Client: The target is a luciferase-like domain-containing protein from Actinomycetota: MLSYYLMKIDVLLSGDLEEVAGLSQDLSGAGVDGLFTYEGKSDVFFPLVRAGELTDCKLYTNVAIAIPRSPMHLAYQSWDLQRLSKGKFALGIGSQIRPHIENRYGSVWDSPLGQMRETIEATKAIFNSWHSRSKLDFVGKWTRHTLSSPMLTPDPLPCEPPPIWLAALGPKMTALAGEVADGLLVHPFTSQSHLEIHTIPNLSSGFAKRNGSAENFVVTVGAIVGVHDGSEESKLKSEMTVRSLLGFYGSTPAYKPVLETHGWSDLQPILRQLTKEGKWDQLGSVFDSNQVSTLSVVGTPSEVGAELTRRFSGIADRLALSIPQGIQSNDLSLLIDSIDR

The starting minibinder is: RDVDVEAEVVFQGPGLIIVLYSDGSNVPVAYSNNPFGDDDDDDDDDDFLDLFNSPAYIRTIKELLEAFGVDVSDLPDDSEDLLFELDDAIRR

Folding the sequences together gives this model.
Amino acid sequence: MLSYYLMKIDVLLSGDLEEVAGLSQDLSGAGVDGLFTYEGKSDVFFPLVRAGELTDCKLYTNVAIAIPRSPMHLAYQSWDLQRLSKGKFALGIGSQIRPHIENRYGSVWDSPLGQMRETIEATKAIFNSWHSRSKLDFVGKWTRHTLSSPMLTPDPLPCEPPPIWLAALGPKMTALAGEVADGLLVHPFTSQSHLEIHTIPNLSSGFAKRNGSAENFVVTVGAIVGVHDGSEESKLKSEMTVRSLLGFYGSTPAYKPVLETHGWSDLQPILRQLTKEGKWDQLGSVFDSNQVSTLSVVGTPSEVGAELTRRFSGIADRLALSIPQGIQSNDLSLLIDSIDR
Amino acid sequence: RDVDVEAEVVFQGPGLIIVLYSDGSNVPVAYSNNPFGDDDDDDDDDDFLDLFNSPAYIRTIKELLEAFGVDVSDLPDDSEDLLFELDDAIRR
Repeated sequence: MLSYYLMKIDVLLSGDLEEVAGLSQDLSGAGVDGLFTYEGKSDVFFPLVRAGELTDCKLYTNVAIAIPRSPMHLAYQSWDLQRLSKGKFALGIGSQIRPHIENRYGSVWDSPLGQMRETIEATKAIFNSWHSRSKLDFVGKWTRHTLSSPMLTPDPLPCEPPPIWLAALGPKMTALAGEVADGLLVHPFTSQSHLEIHTIPNLSSGFAKRNGSAENFVVTVGAIVGVHDGSEESKLKSEMTVRSLLGFYGSTPAYKPVLETHGWSDLQPILRQLTKEGKWDQLGSVFDSNQVSTLSVVGTPSEVGAELTRRFSGIADRLALSIPQGIQSNDLSLLIDSIDR
Repeated sequence: RDVDVEAEVVFQGPGLIIVLYSDGSNVPVAYSNNPFGDDDDDDDDDDFLDLFNSPAYIRTIKELLEAFGVDVSDLPDDSEDLLFELDDAIRR
């Protein structure tokens, strides 16, 4: 809040592994500060290896699904990416939902708050052991790391260990990020008011429980953006695409608290009923123009950059842009140039 | 939706696509959830799977397949099978 740090702008690195080298160079050339991945058709880490070799961008997973992964595997992957990127990697993690953990990853869903806490604490214990060359001795409820050997221990980094950023939707997971993580990843379905009234206070309650300083803590906020060229066709396309994304997220029970912050909680059951009826094309029309402008930013590249600055400067250290209709490199450059950084 | 309506994917991201039909309508189609999860929503996670398997969802995916030129008359009413067909159609 007291920070006047220039806000950093990140975009999704998406594509087949063969294509991401060129994509990362194009995005870096447009002036983005960071590139992030998610678990889709490709591995979440491998595209960042390609980008780290070819660009100087900040690199992060947004997110790696943590519960099915050993903290030791997370640690090796993160250490290598931190070395490759010369200190510009962050491990972003999320819990996913039970059906994915059990039926896609074949893993155990027990206590997501506890499992995410232990993943962070175990991974940090491994990092500390490697960085300081001290004995590894971590014993938790789900994982145990007490065996080490010089032949299995990577060389110390010439920089700090990778930070661990926690993705959180609810107040308890948000507070957990403040208590044990090095950053918070906020989902793009949010608003300035929800951040100020709920997200930041919940994060602060976690800071109060923290062992150590939060001075280097990073808040990365997702932002839903529609970009047009000023023509009526472009305006309509960008607004309709943003409205569709808002309609989908707003229909989902997990995101209802954002609507509640604005007194719009009645929208969620309306949107949900439309999805149950297969009326997906009607979701975006449920929002009025004030609601769209509260939950997203639509405009020309320079209008978008100015509004993102006004809305999120002093709250977010980084913006992870969600641009459902896409954006051309020249327009992305104009958007980034218009952000007060 | 008219039989001559064509479709174009205008967004493909985590857990959904957004389709623009030639009549100007814009439709989000969820095919997975968002990976953030919520510590308070254990029963809401199951609700997504119920939507994914619903007759309305099946109908939506079949309509999309037809808009991409796929003959759906012999395709099963199974959301996973239909989503693989849709993925193939989008890649073409």

Consultant: All structures and binding outcomes here are computed, and none is confirmed by measurement.

Client: What does G15→D + N33→H + D47→F do to the binder?

Consultant: In the loops, G15 has no steady partner, while N33 hydrogen-bonds to target Q96 and H100 and touches I97. D47, in helix 1, forms a salt bridge with target R272. The mutant is predicted to strengthen binding greatly and becomes the best design so far. D15 bonds to target Y249, H33 keeps target Q96 and I97, and F47 lies against target S251, T252, P253 and R272. Burying the ring may be worth more than an exposed charge pair, though no change is isolated.

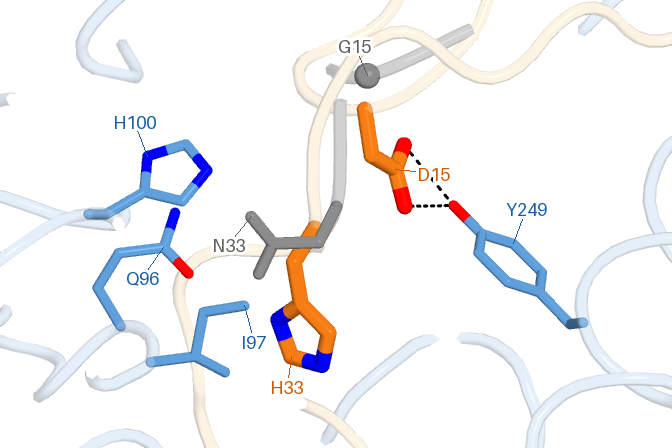
N33→H and G15→D near target Q96, I97 and Y249, with old side chains gray, new ones orange and target residues blue. In every panel, a dashed line is a polar contact in that particular model; the text follows the consensus of the predictions, so the two can differ.

Client: Building on that, what about D38→M + D39→S + D87→W?

Consultant: Loop residue D38 touches target L169 and A254, and D39 bonds to the backbone of target K172 and M173. D87, in helix 3, pairs with target K41. This mutant underperforms in silico. M38 shifts to target I97, S39 only grazes target A254, and W87 meets target K41 without a charge. The lost polar bonds probably matter.

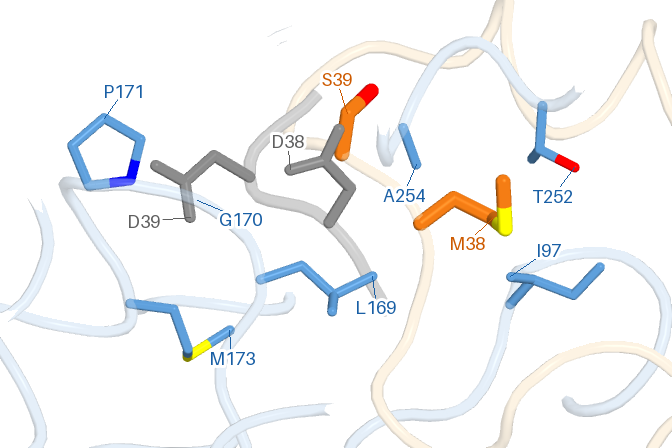
D39→S and D38→M near target I97, L169 and M173.

Client: And G13→Y + D39→W + D41→W?

Consultant: All sit in loops. G13's backbone bonds to target Y38, D39 holds target K172 and M173, and D41 touches target W109. The set is computed to be strongly unfavorable. Y13 reaches target L245, S322 and P324, and W41 finds target A254, but W39 makes little contact. An indole likely cannot replace a carboxylate at the start of a target helix.

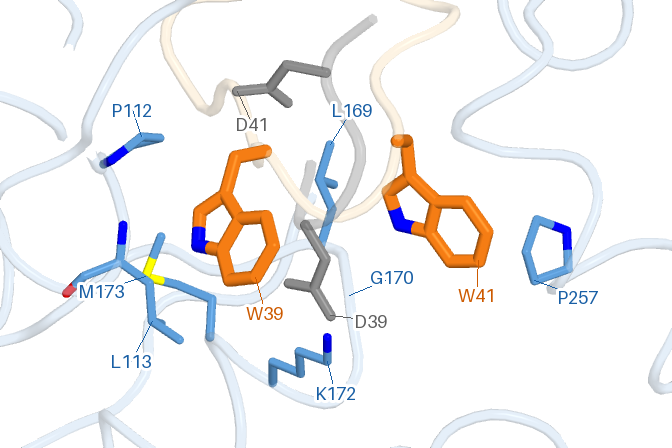
D39→W and D41→W near target L113, K172 and M173.

Client: How does G37→I + F47→A + R91→K fare?

Consultant: Loop residue G37 brushes target S95, Q96 and L169, F47 covers the patch around target P253, and R91 in helix 3 lies near target K41. These changes are expected to hurt badly. I37 engages target S95 and I97, K91 keeps the like-charge pairing, and A47 scarcely reaches target R272. Losing the ring is a plausible cause.

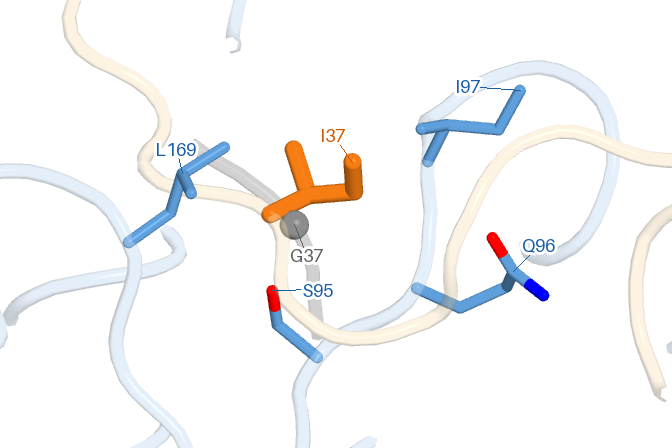
G37→I beside target S95, Q96, I97 and L169.

Client: What about F11→W + I18→F + P35→K?

Consultant: On the strands, F11 contacts target I323 and P324, and I18 contacts target T241, S244 and L245. Loop residue P35 touches target V63 and pairs backbones with target Q96. The mutant underperforms heavily in silico. W11 moves toward target I224 and L245, F18 loses target T241, and K35 loses the backbone bond. Larger rings and a looser loop may both disturb the fit.

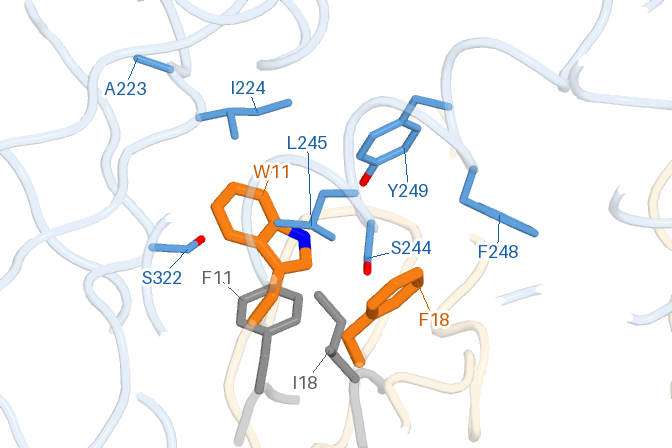
F11→W and I18→F near target I224, S244 and L245.

Client: And L16→K + D39→E + R59→Y?

Consultant: L16, on strand 2, nestles against target L245, F248 and Y249. D39 holds the target backbone, and R59 in helix 2 skims target E277. This is predicted to weaken binding sharply. The mutant cannot be placed reliably, so its contacts explain nothing, although lysine in a hydrophobic patch is a reasonable suspect.

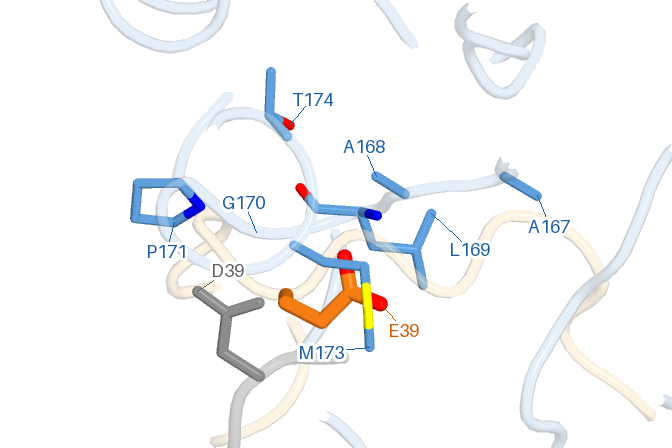
D39→E, laid onto the earlier design's pose, near target G170, P171 and M173.

Client: What happens with F36→W + D42→Q + R59→A?

Consultant: Loop residue F36 fills a pocket of target A167, L169, L185, V186 and H187. Helical D42 and R59 lightly touch target R98 and E277, respectively. The result is computed to be unfavorable. W36 keeps the pocket, but Q42 and A59 have no steady partners, and binder H33 and N34 lose contacts. The bigger ring may displace its loop.

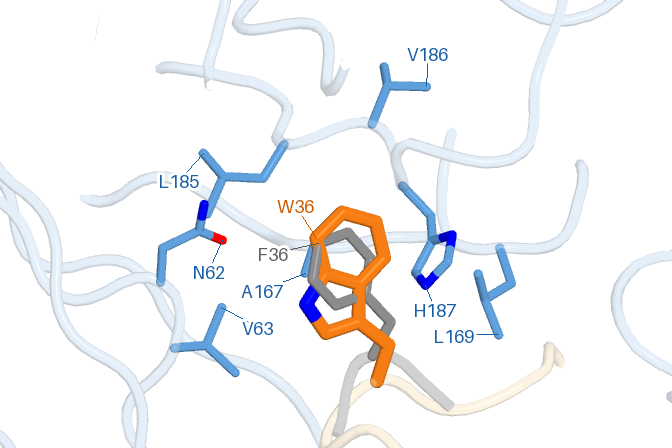
F36→W among target A167, L169, L185 and H187.

Client: How about P35→A + D38→Y + F47→D?

Consultant: P35 meets target V63 and Q96, D38 meets target L169 and A254, and F47 covers the target's P253 patch. The combination is expected to hurt considerably. Both new loop residues retain contact, while D47 trades the ring's packing for its original salt bridge with target R272. That again suggests the patch prefers a ring.

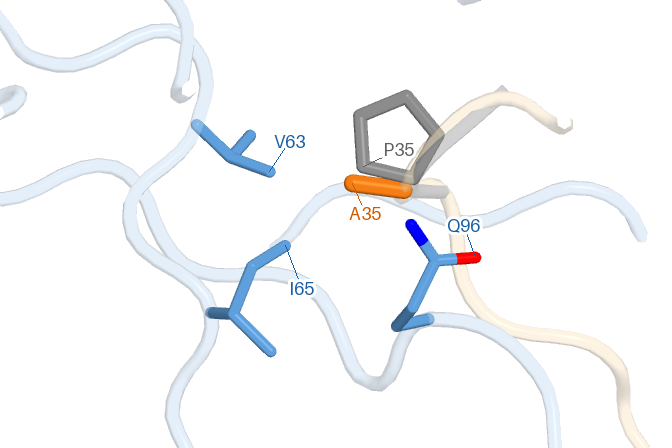
P35→A beside target V63, I65 and Q96.

Client: And Q12→N + D41→E + D43→Y?

Consultant: Q12 on strand 1 grazes target Y38, D41 rests on target W109, and D43 in helix 1 grazes target P253. The mutant underperforms by a wide margin in silico. N12 stays marginal, and E41 and Y43 find no steady partner. Binder G13, L16 and I18 also lose contacts, but the size of the drop is poorly explained.

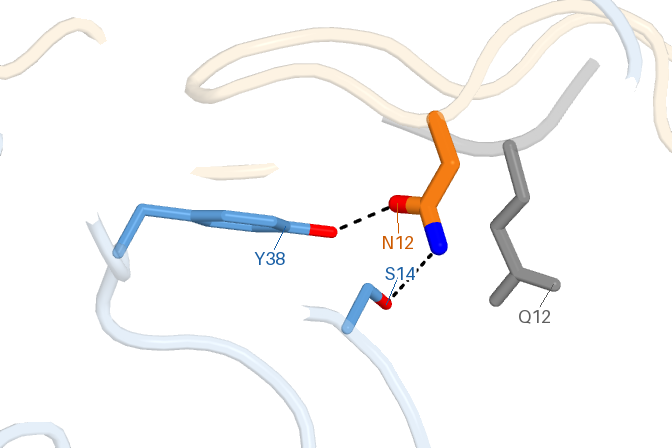
Q12→N near target S14 and Y38.

Client: What does N34→D + D38→A + F47→L give?

Consultant: Loop residue N34 bonds to target H187, D38 touches target L169 and A254, and F47 spans target S251 to P253 and R272. It is predicted to weaken binding. D34 and A38 make only glancing contact, and L47 misses target S251. Several small losses may add up.

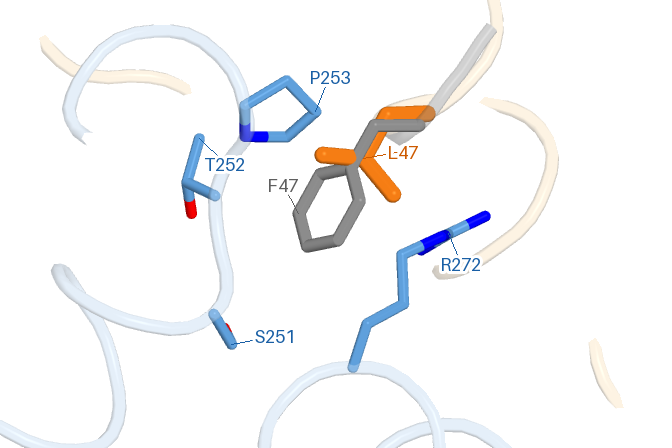
F47→L against target S251, T252, P253 and R272.

Client: And P28→F + F47→M + D87→N?

Consultant: P28, on strand 3, fits against target S244, F248 and W280. F47 occupies its patch, and D87 pairs with target K41. This is computed to be very unfavorable. F28 exchanges target S244 for L283, M47 keeps the ring's partners, and N87 reduces the salt bridge to a hydrogen bond. Bulk at binder position 28 or the lost charge could be responsible.

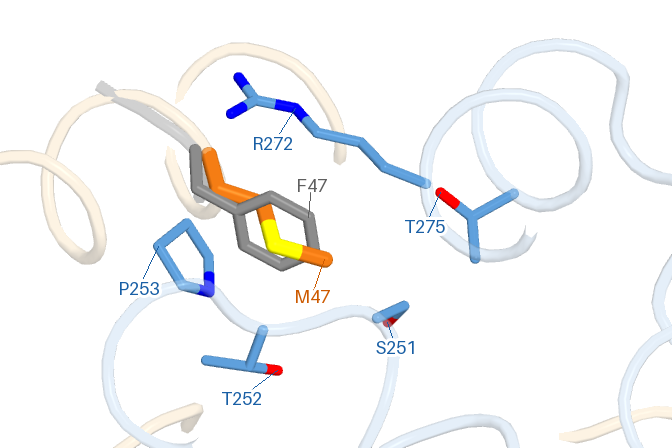
F47→M near target S251, P253 and R272.

Client: What about N34→S + F36→Y + D45→S?

Consultant: N34 bonds to target H187, F36 fills the adjoining pocket, and D45 in helix 1 pairs with target R98 and touches P99. The mutant outperforms the best design so far in silico and replaces it. Y36 keeps the pocket and adds a hydrogen bond to target N62, while S34 makes faint contact and S45 stays on target P99. The tyrosine hydroxyl plausibly satisfies the pocket's polar edge, though the serines may contribute.

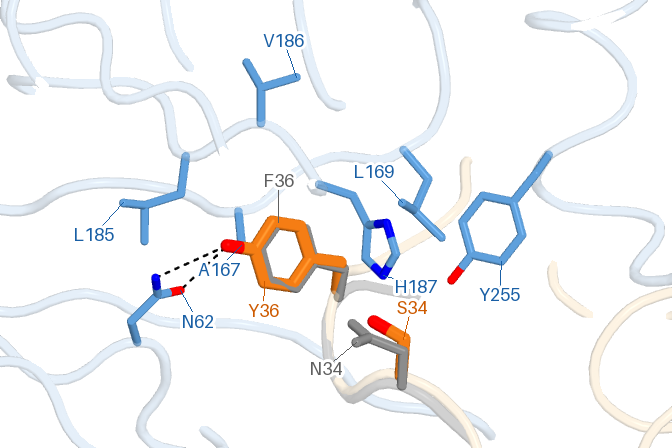
F36→Y and N34→S near target N62, H187 and Y255.

Client: From there, how does V10→Y + H33→T + A56→Y do?

Consultant: V10 on strand 1 brushes target T241, P324 and Q325, H33 holds target Q96 and I97, and A56 in helix 2 skims the region around target E277. The changes are expected to hurt substantially. Both tyrosines gain packing, but T33 loses the backbone bond to target Q96, and binder L16 leaves target F248 and Y249. Added bulk at the rim may unseat the central contacts.

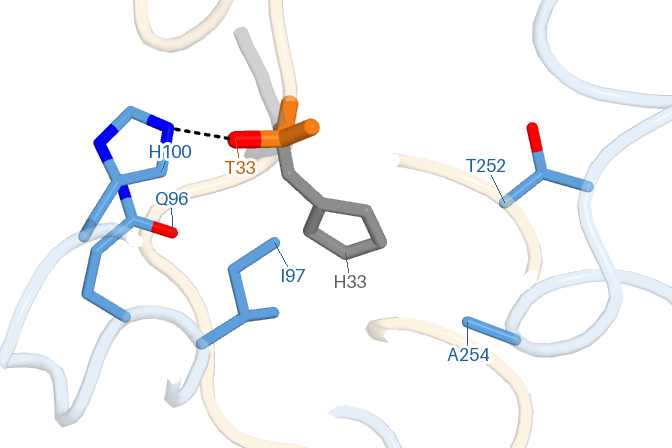
H33→T near target Q96, I97 and H100.

Client: And A30→P + D38→N + T60→V?

Consultant: A30 on strand 3 touches target F248, D38 touches target L169, and T60 in helix 2 bonds to target W280. This is predicted to strengthen binding, and all three changes are kept. P30 reaches target F248 and W280, V60 lies against target G278 and W280, and N38 adds a bond to the backbone of target G170. Nonpolar cover for the aromatic rings and the new bond may share the credit.

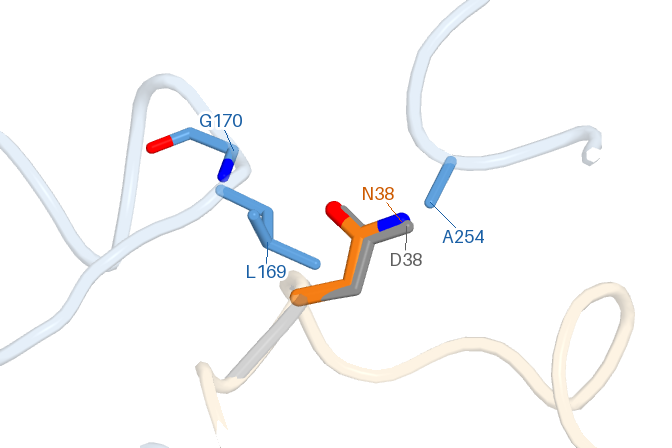
D38→N beside target L169, G170 and A254.

Client: Which design is best overall?

Consultant: The one with G15→D + A30→P + N33→H + N34→S + F36→Y + D38→N + D45→S + D47→F + T60→V, which far outperforms the start in silico: RDVDVEAEVVFQGPDLIIVLYSDGSNVPVPYSHSPYGNDDDDDDSDFFLDLFNSPAYIRVIKELLEAFGVDVSDLPDDSEDLLFELDDAIRR

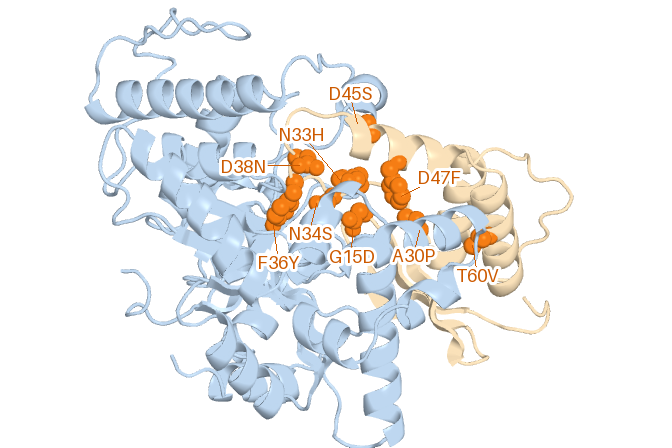
The final complex, with the target pale blue, the binder pale orange and changed side chains as orange spheres.

Client: What does this target want from a binder?

Consultant: The predictions favor compact nonpolar residues at binder positions 16, 18, 28, 30 and 60, covering target L245, F248 and W280. They favor phenylalanine at 11 and 47, and tyrosine at 36, where it can reach target N62. Polar anchors complete the modelled interface: D15 to target Y249, D87 to target K41, the H33 and P35 backbones to target Q96, and N38 and D39 to the target backbone from G170 to M173.

They disfavor enlarging the strand residues, putting a charge at binder position 16, and replacing P35, D39 or F47. Because the changes come in groups, each single-position preference remains an inference.